User: What surface does this 63-residue minibinder cover on bacterial tagatose 1,6-diphosphate aldolase?

Target: MKFQMDIAPNISTAPLDPGPLKEGELRLELAEFTPHAIHQVPTYHFRMIDAQSGSEAGSINLRLGWDENLTLYAGHFGYGVDEAFRGRRYASRSVTLLKPLAQQHGYTHLWITCNPENIASRRSCELAGAEFIGTVDLPESSQYYARGMRQKCRYRLEVA

Starting binder: METVELEADDDDEELIRRAARALREIFGNNLDFEARKVGSIFVLRFRFRGESEWTIAIIEPIR

Expert: It covers the target's N-terminal strand and a neighboring helical patch. The binder's first and fourth strands pair with that strand through backbone hydrogen bonds, while nonpolar side chains surround target F3, M5 and I7. Its middle strands reach target E68 and L72. All structures and binding effects here are computed, not measured.

User: Call the best design so far the parent. In the first round, is the binder with V4→S and R63→I predicted to bind more tightly than the parent?

Expert: No, predicted binding is weaker. First-strand S4 keeps valine's backbone bond and packing with target M5, but offers less nonpolar surface. At the tail, I63 loses arginine's faint contact with target F132 and I133. Binder M1 also leaves target P9, W66 and T108. Either swap could be responsible.

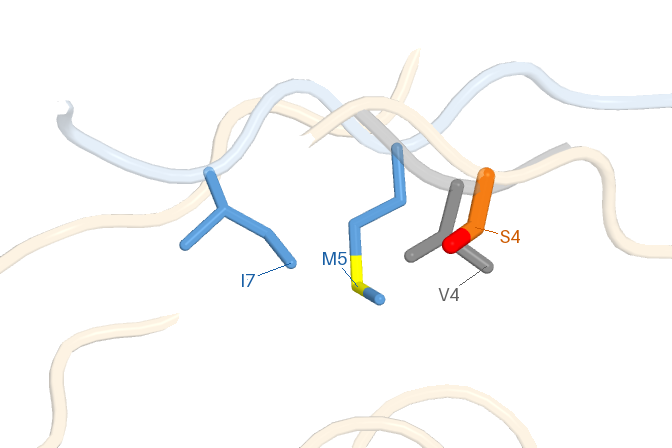
V4→S near target M5 and I7, with the old side chain gray, the new orange and target residues blue. Dashes in these pictures mark polar contacts in a single prediction; the text counts only contacts that most of the models share.

User: How does the variant with L15→N and E60→K bind compared with the parent?

Expert: Far more weakly in the prediction, with no reliable placement. In the parent, helix residue L15 rests against target F3, and fourth-strand E60 forms a salt bridge with target R154. Making the former polar and reversing the latter's charge could each hurt.

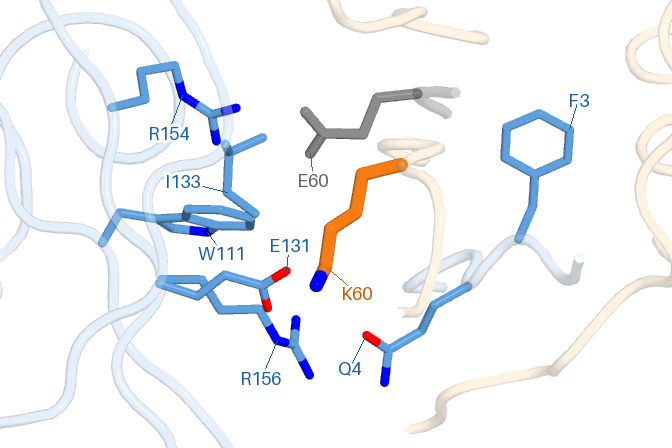
E60→K with target F3, Q4, W111 and R154.

User: What happens to predicted affinity with V38→M and F46→Y?

Expert: It falls. Second-strand M38 keeps target L72 and adds target Y73, but third-strand Y46 only grazes target I7, where phenylalanine packs. Among other shifts, binder I56 loses its backbone bond to target A8. The added contacts apparently fail to compensate.

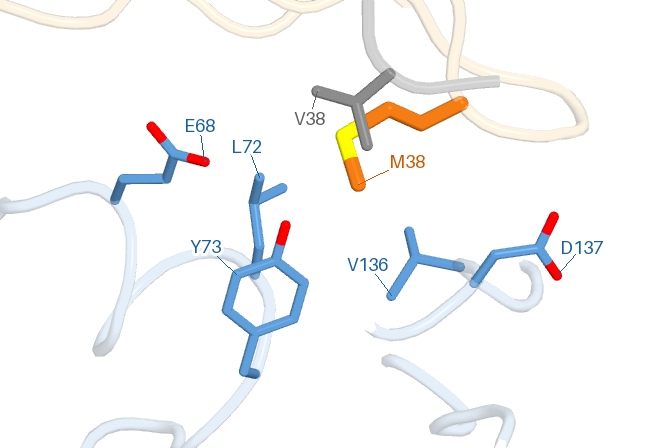
V38→M with target E68, L72 and Y73.

User: Do D9→F and I58→V make the binder less sticky?

Expert: Yes, it is predicted to be less sticky. Loop position 9 skims target M1 either way, and fourth-strand V58 retains the backbone bond to target D6. Binder F46 loses its packing against target I7, but contacts at the swapped positions explain little.

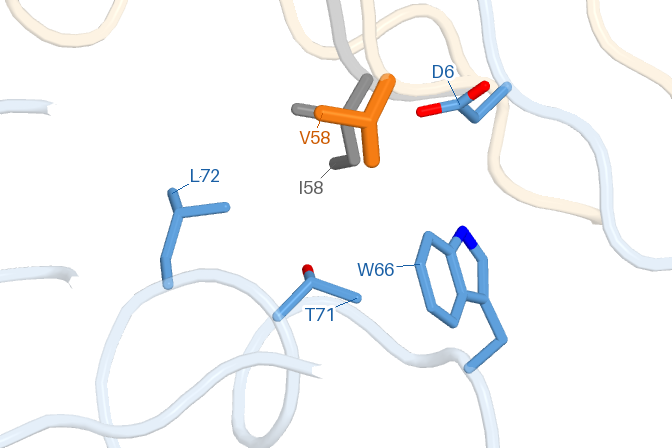
I58→V with target D6, W66, T71 and L72.

User: Is E7→Q with L15→R neutral for binding?

Expert: No, it is predicted to be highly detrimental, leaving no dependable bound arrangement. The parent's first-strand E7 lies against target K2, and its L15 against target F3. Removing an acid beside lysine may cost attraction, while arginine probably suits the aromatic ring less than leucine does here.

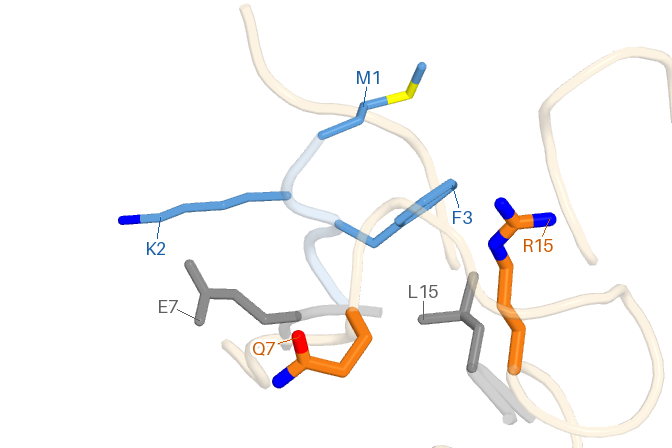
E7→Q and L15→R with target M1, K2 and F3.

User: Do E2→A, V4→D and I59→V tighten binding?

Expert: No, modelled binding is weaker. Binder positions 2 and 4 lose their backbone bonds to target I7 and M5, while V59 still meets target F3 and M5. Despite new contacts with target M1, the first strand seems to peel away at its start, perhaps because aspartate suits the nonpolar surroundings poorly.

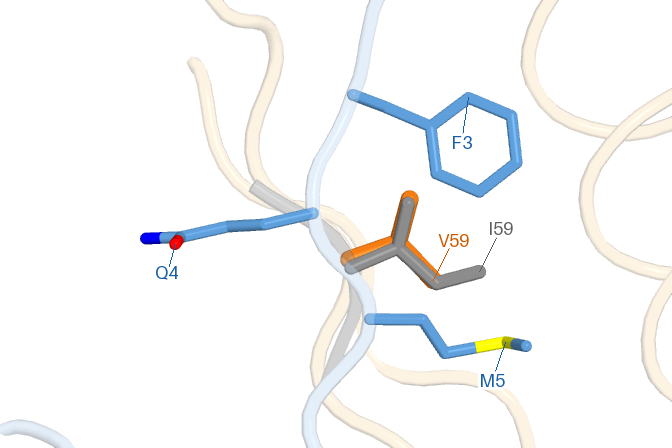
I59→V with target F3, Q4 and M5.

User: Describe how the variant with L6→F, V38→L and I62→G binds relative to the parent.

Expert: It is predicted to bind much more weakly, and its position is uncertain. The parent's L6 and I62 make backbone bonds with target F3 and K2, and its V38 touches target L72. Larger side chains might crowd the interface, while glycine removes packing and may loosen the tail.

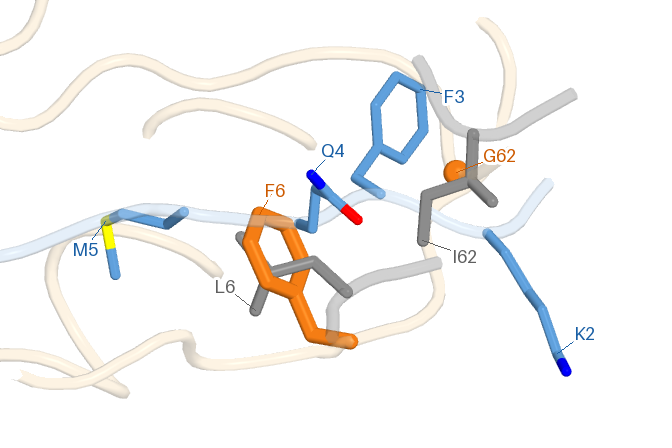
L6→F and I62→G with target K2, F3, Q4 and M5.

User: How does predicted affinity change with I56→L and I62→E?

Expert: It rises, and this becomes the parent. Fourth-strand L56 keeps the backbone bond to target A8 and packing against target W66 and D67. E62 likewise retains contact with target K2, F3 and Q4. Binder A19 gains target M5, while binder M1 leaves target P9 and W66. Glutamate near lysine may help, though no salt bridge appears there.

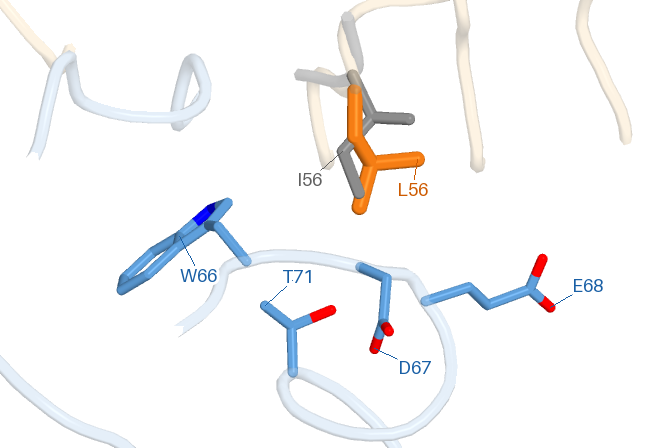
I56→L with target W66, D67, E68 and T71.

User: With D9→E and I59→V, does the binder become less sticky?

Expert: No, it is predicted to be about equally sticky, so the parent stays. Position 9 still brushes target M1, and V59 keeps target F3 and M5, although binder A19 loses target M5. The smaller nonpolar side chain seems adequate here.

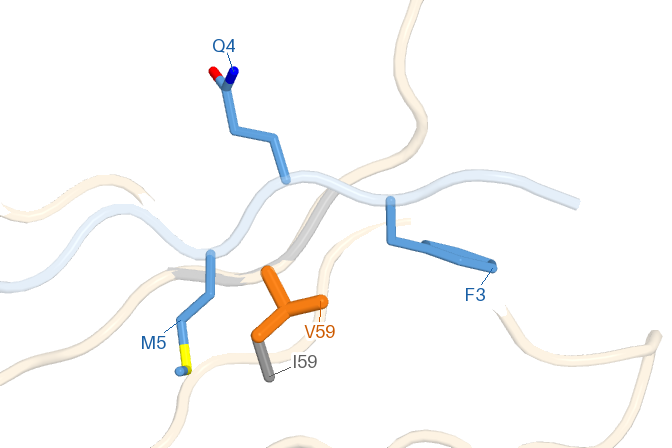
I59→V with target F3, Q4 and M5.

User: Are E2→R, E7→Q and R36→M neutral together?

Expert: No, they are strongly detrimental to computed binding. Binder R2 keeps the backbone bond to target I7, but Q7 only skims target K2, and second-strand M36 cannot make arginine's salt bridge to target E68. Lost charge pairing is a plausible cause.

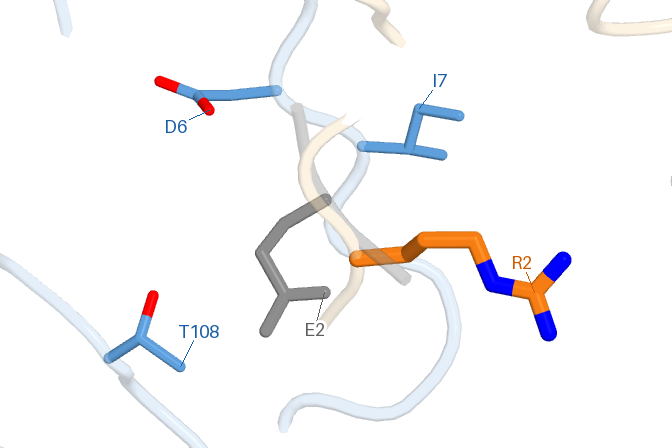
E2→R with target D6, I7 and T108.

User: Does the variant with E2→D and L15→D bind more tightly?

Expert: No, predicted binding is far weaker. Binder D2 still bonds to target I7, D15 still meets target F3, and binder E5 even gains a salt bridge with target K2. These contacts don't explain the drop, but placing a carboxylate against a nonpolar ring is probably costly.

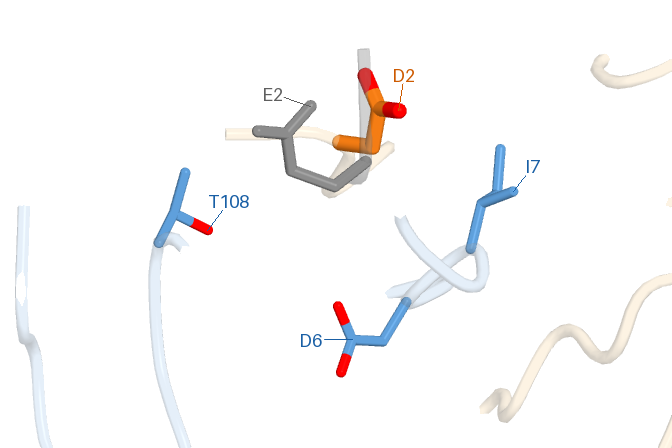
E2→D with target D6, I7 and T108.

User: How does the variant with E13→R and F27→Y compare with the parent?

Expert: It is predicted to bind more tightly, and both swaps carry forward. Both sit in the binder's helix. Before and after, position 13 has no stable target contact and position 27 only grazes target I7, so the contacts leave the gain unexplained.

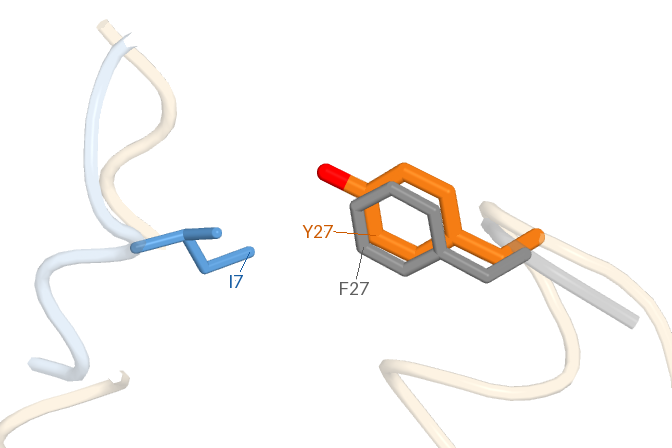
F27→Y with target I7.

User: Describe the change in predicted affinity from E2→K and R36→K.

Expert: It holds about steady, and the parent stays. Binder K2 keeps the backbone bond to target I7 but loses packing there. K36 preserves the salt bridge to target E68, suggesting that either positive side chain serves.

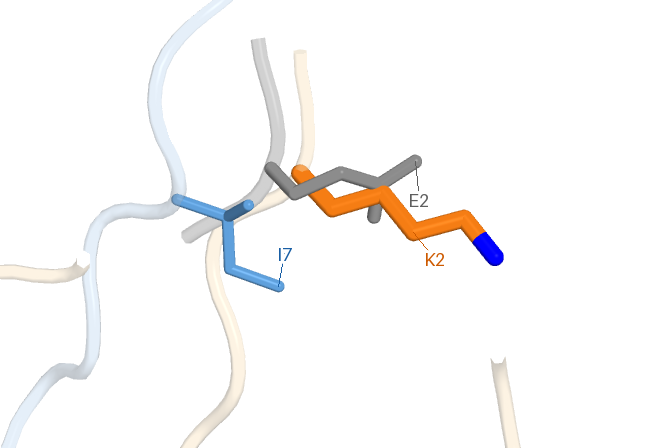
E2→K with target I7.

User: Does E2→K with A20→I and V43→L make the binder less sticky?

Expert: No, it is predicted to be stickier and becomes the parent. Binder K2 retains its bond and packing with target I7, and helix position 20 stays off the interface. Third-strand L43 reaches target L72 as well as E68. Binder I58 gains target T71, while L56 loses target W66. Leucine's longer reach may help, but this round doesn't isolate it.

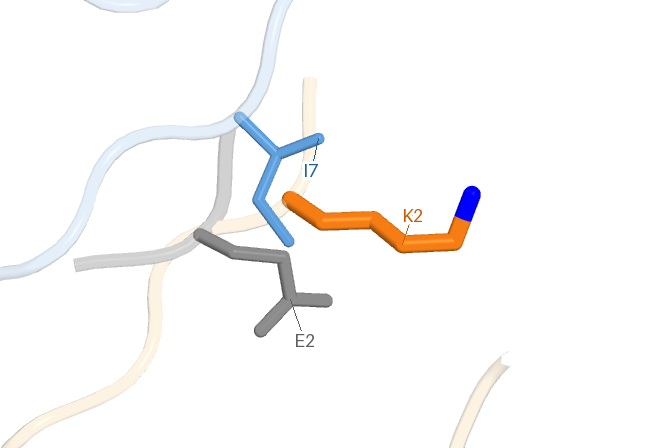
E2→K with target I7.

User: Is the combination of K2→E, L56→M and I58→A neutral?

Expert: No, it is predicted to be very detrimental. Binder position 2 lets go of target I7. M56 keeps leucine's contacts and adds target T71, while A58 keeps its backbone bond but loses packing against target W66 and T71. Earlier parents accommodate E2, which casts suspicion on the fourth-strand swaps, particularly the small alanine.

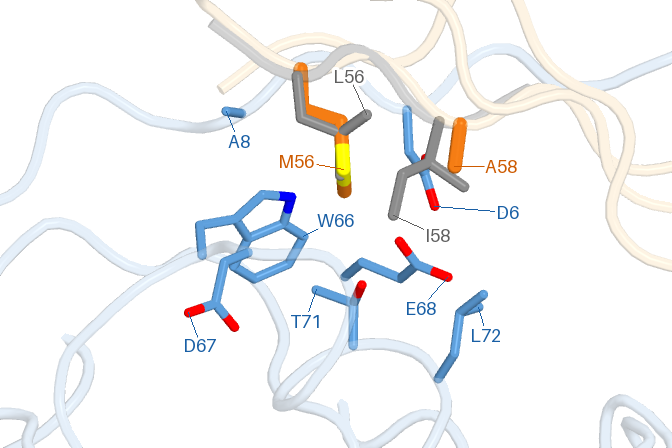
L56→M and I58→A with target D6, A8, W66, D67 and T71.

User: Do K2→R, Y27→F and E62→A give tighter binding?

Expert: No, predicted binding is essentially unchanged, so the parent stays. Binder R2 holds target I7 as lysine does, and F27 packs against it where tyrosine only brushes it. A62 retains the backbone bond to target K2 and packing with target K2 and F3, suggesting that glutamate is dispensable here.

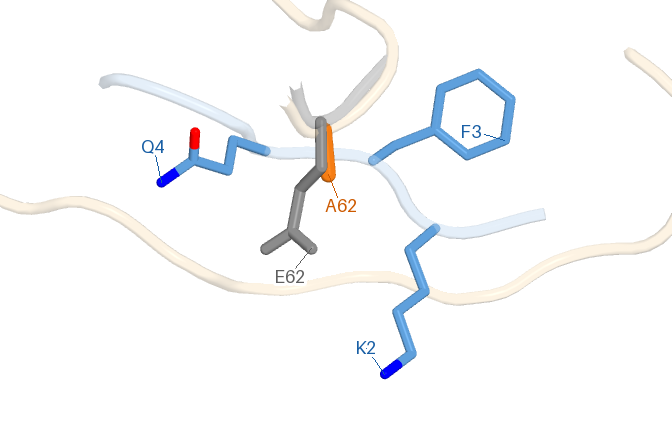
E62→A with target K2, F3 and Q4.

User: Which design is best overall?

Expert: The one carrying E2→K, E13→R, A20→I, F27→Y, V43→L, I56→L and I62→E. Its predicted binding is far better than the starting binder's, and its interface is modelled with confidence.

Its sequence: MKTVELEADDDDRELIRRAIRALREIYGNNLDFEARKVGSIFLLRFRFRGESEWTLAIIEPER

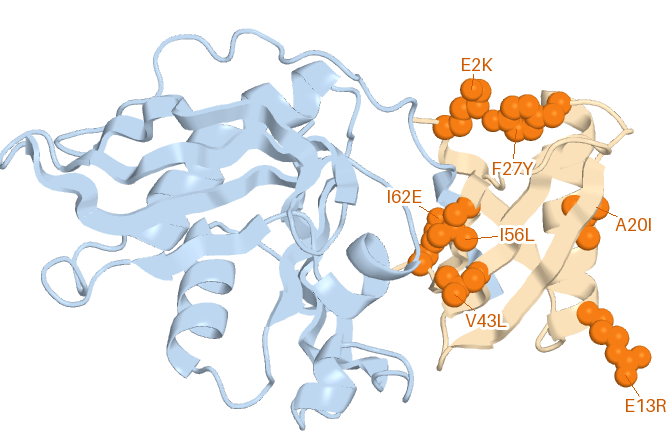
The whole final complex, with the target pale blue, the binder pale orange and side chains that differ from the start as orange spheres.

User: What does this target want from a binder?

Expert: The predictions favor backbone pairing along both edges of its N-terminal strand, through binder positions 2, 4, 6 and 8, and 56, 58, 60 and 62. They favor nonpolar side chains around target F3, M5 and I7, supplied by binder V4, L6, L15, L23, F46 and isoleucine or valine at 59. Binder L43, L56 and I58 cover the patch from target W66 to L72. A positive residue at binder 36 complements target E68, and binder E60 complements target R154. Binder positions 2 and 62 accept several side chains.

Because the swaps come in groups, individual effects remain inferences. Still, the predictions argue against polar residues at binder 4, smaller ones at 58, and removing the complementary charges at 7, 36 or 60. Most consistently, every variant with a polar or charged replacement for binder L15 is predicted to bind far more weakly.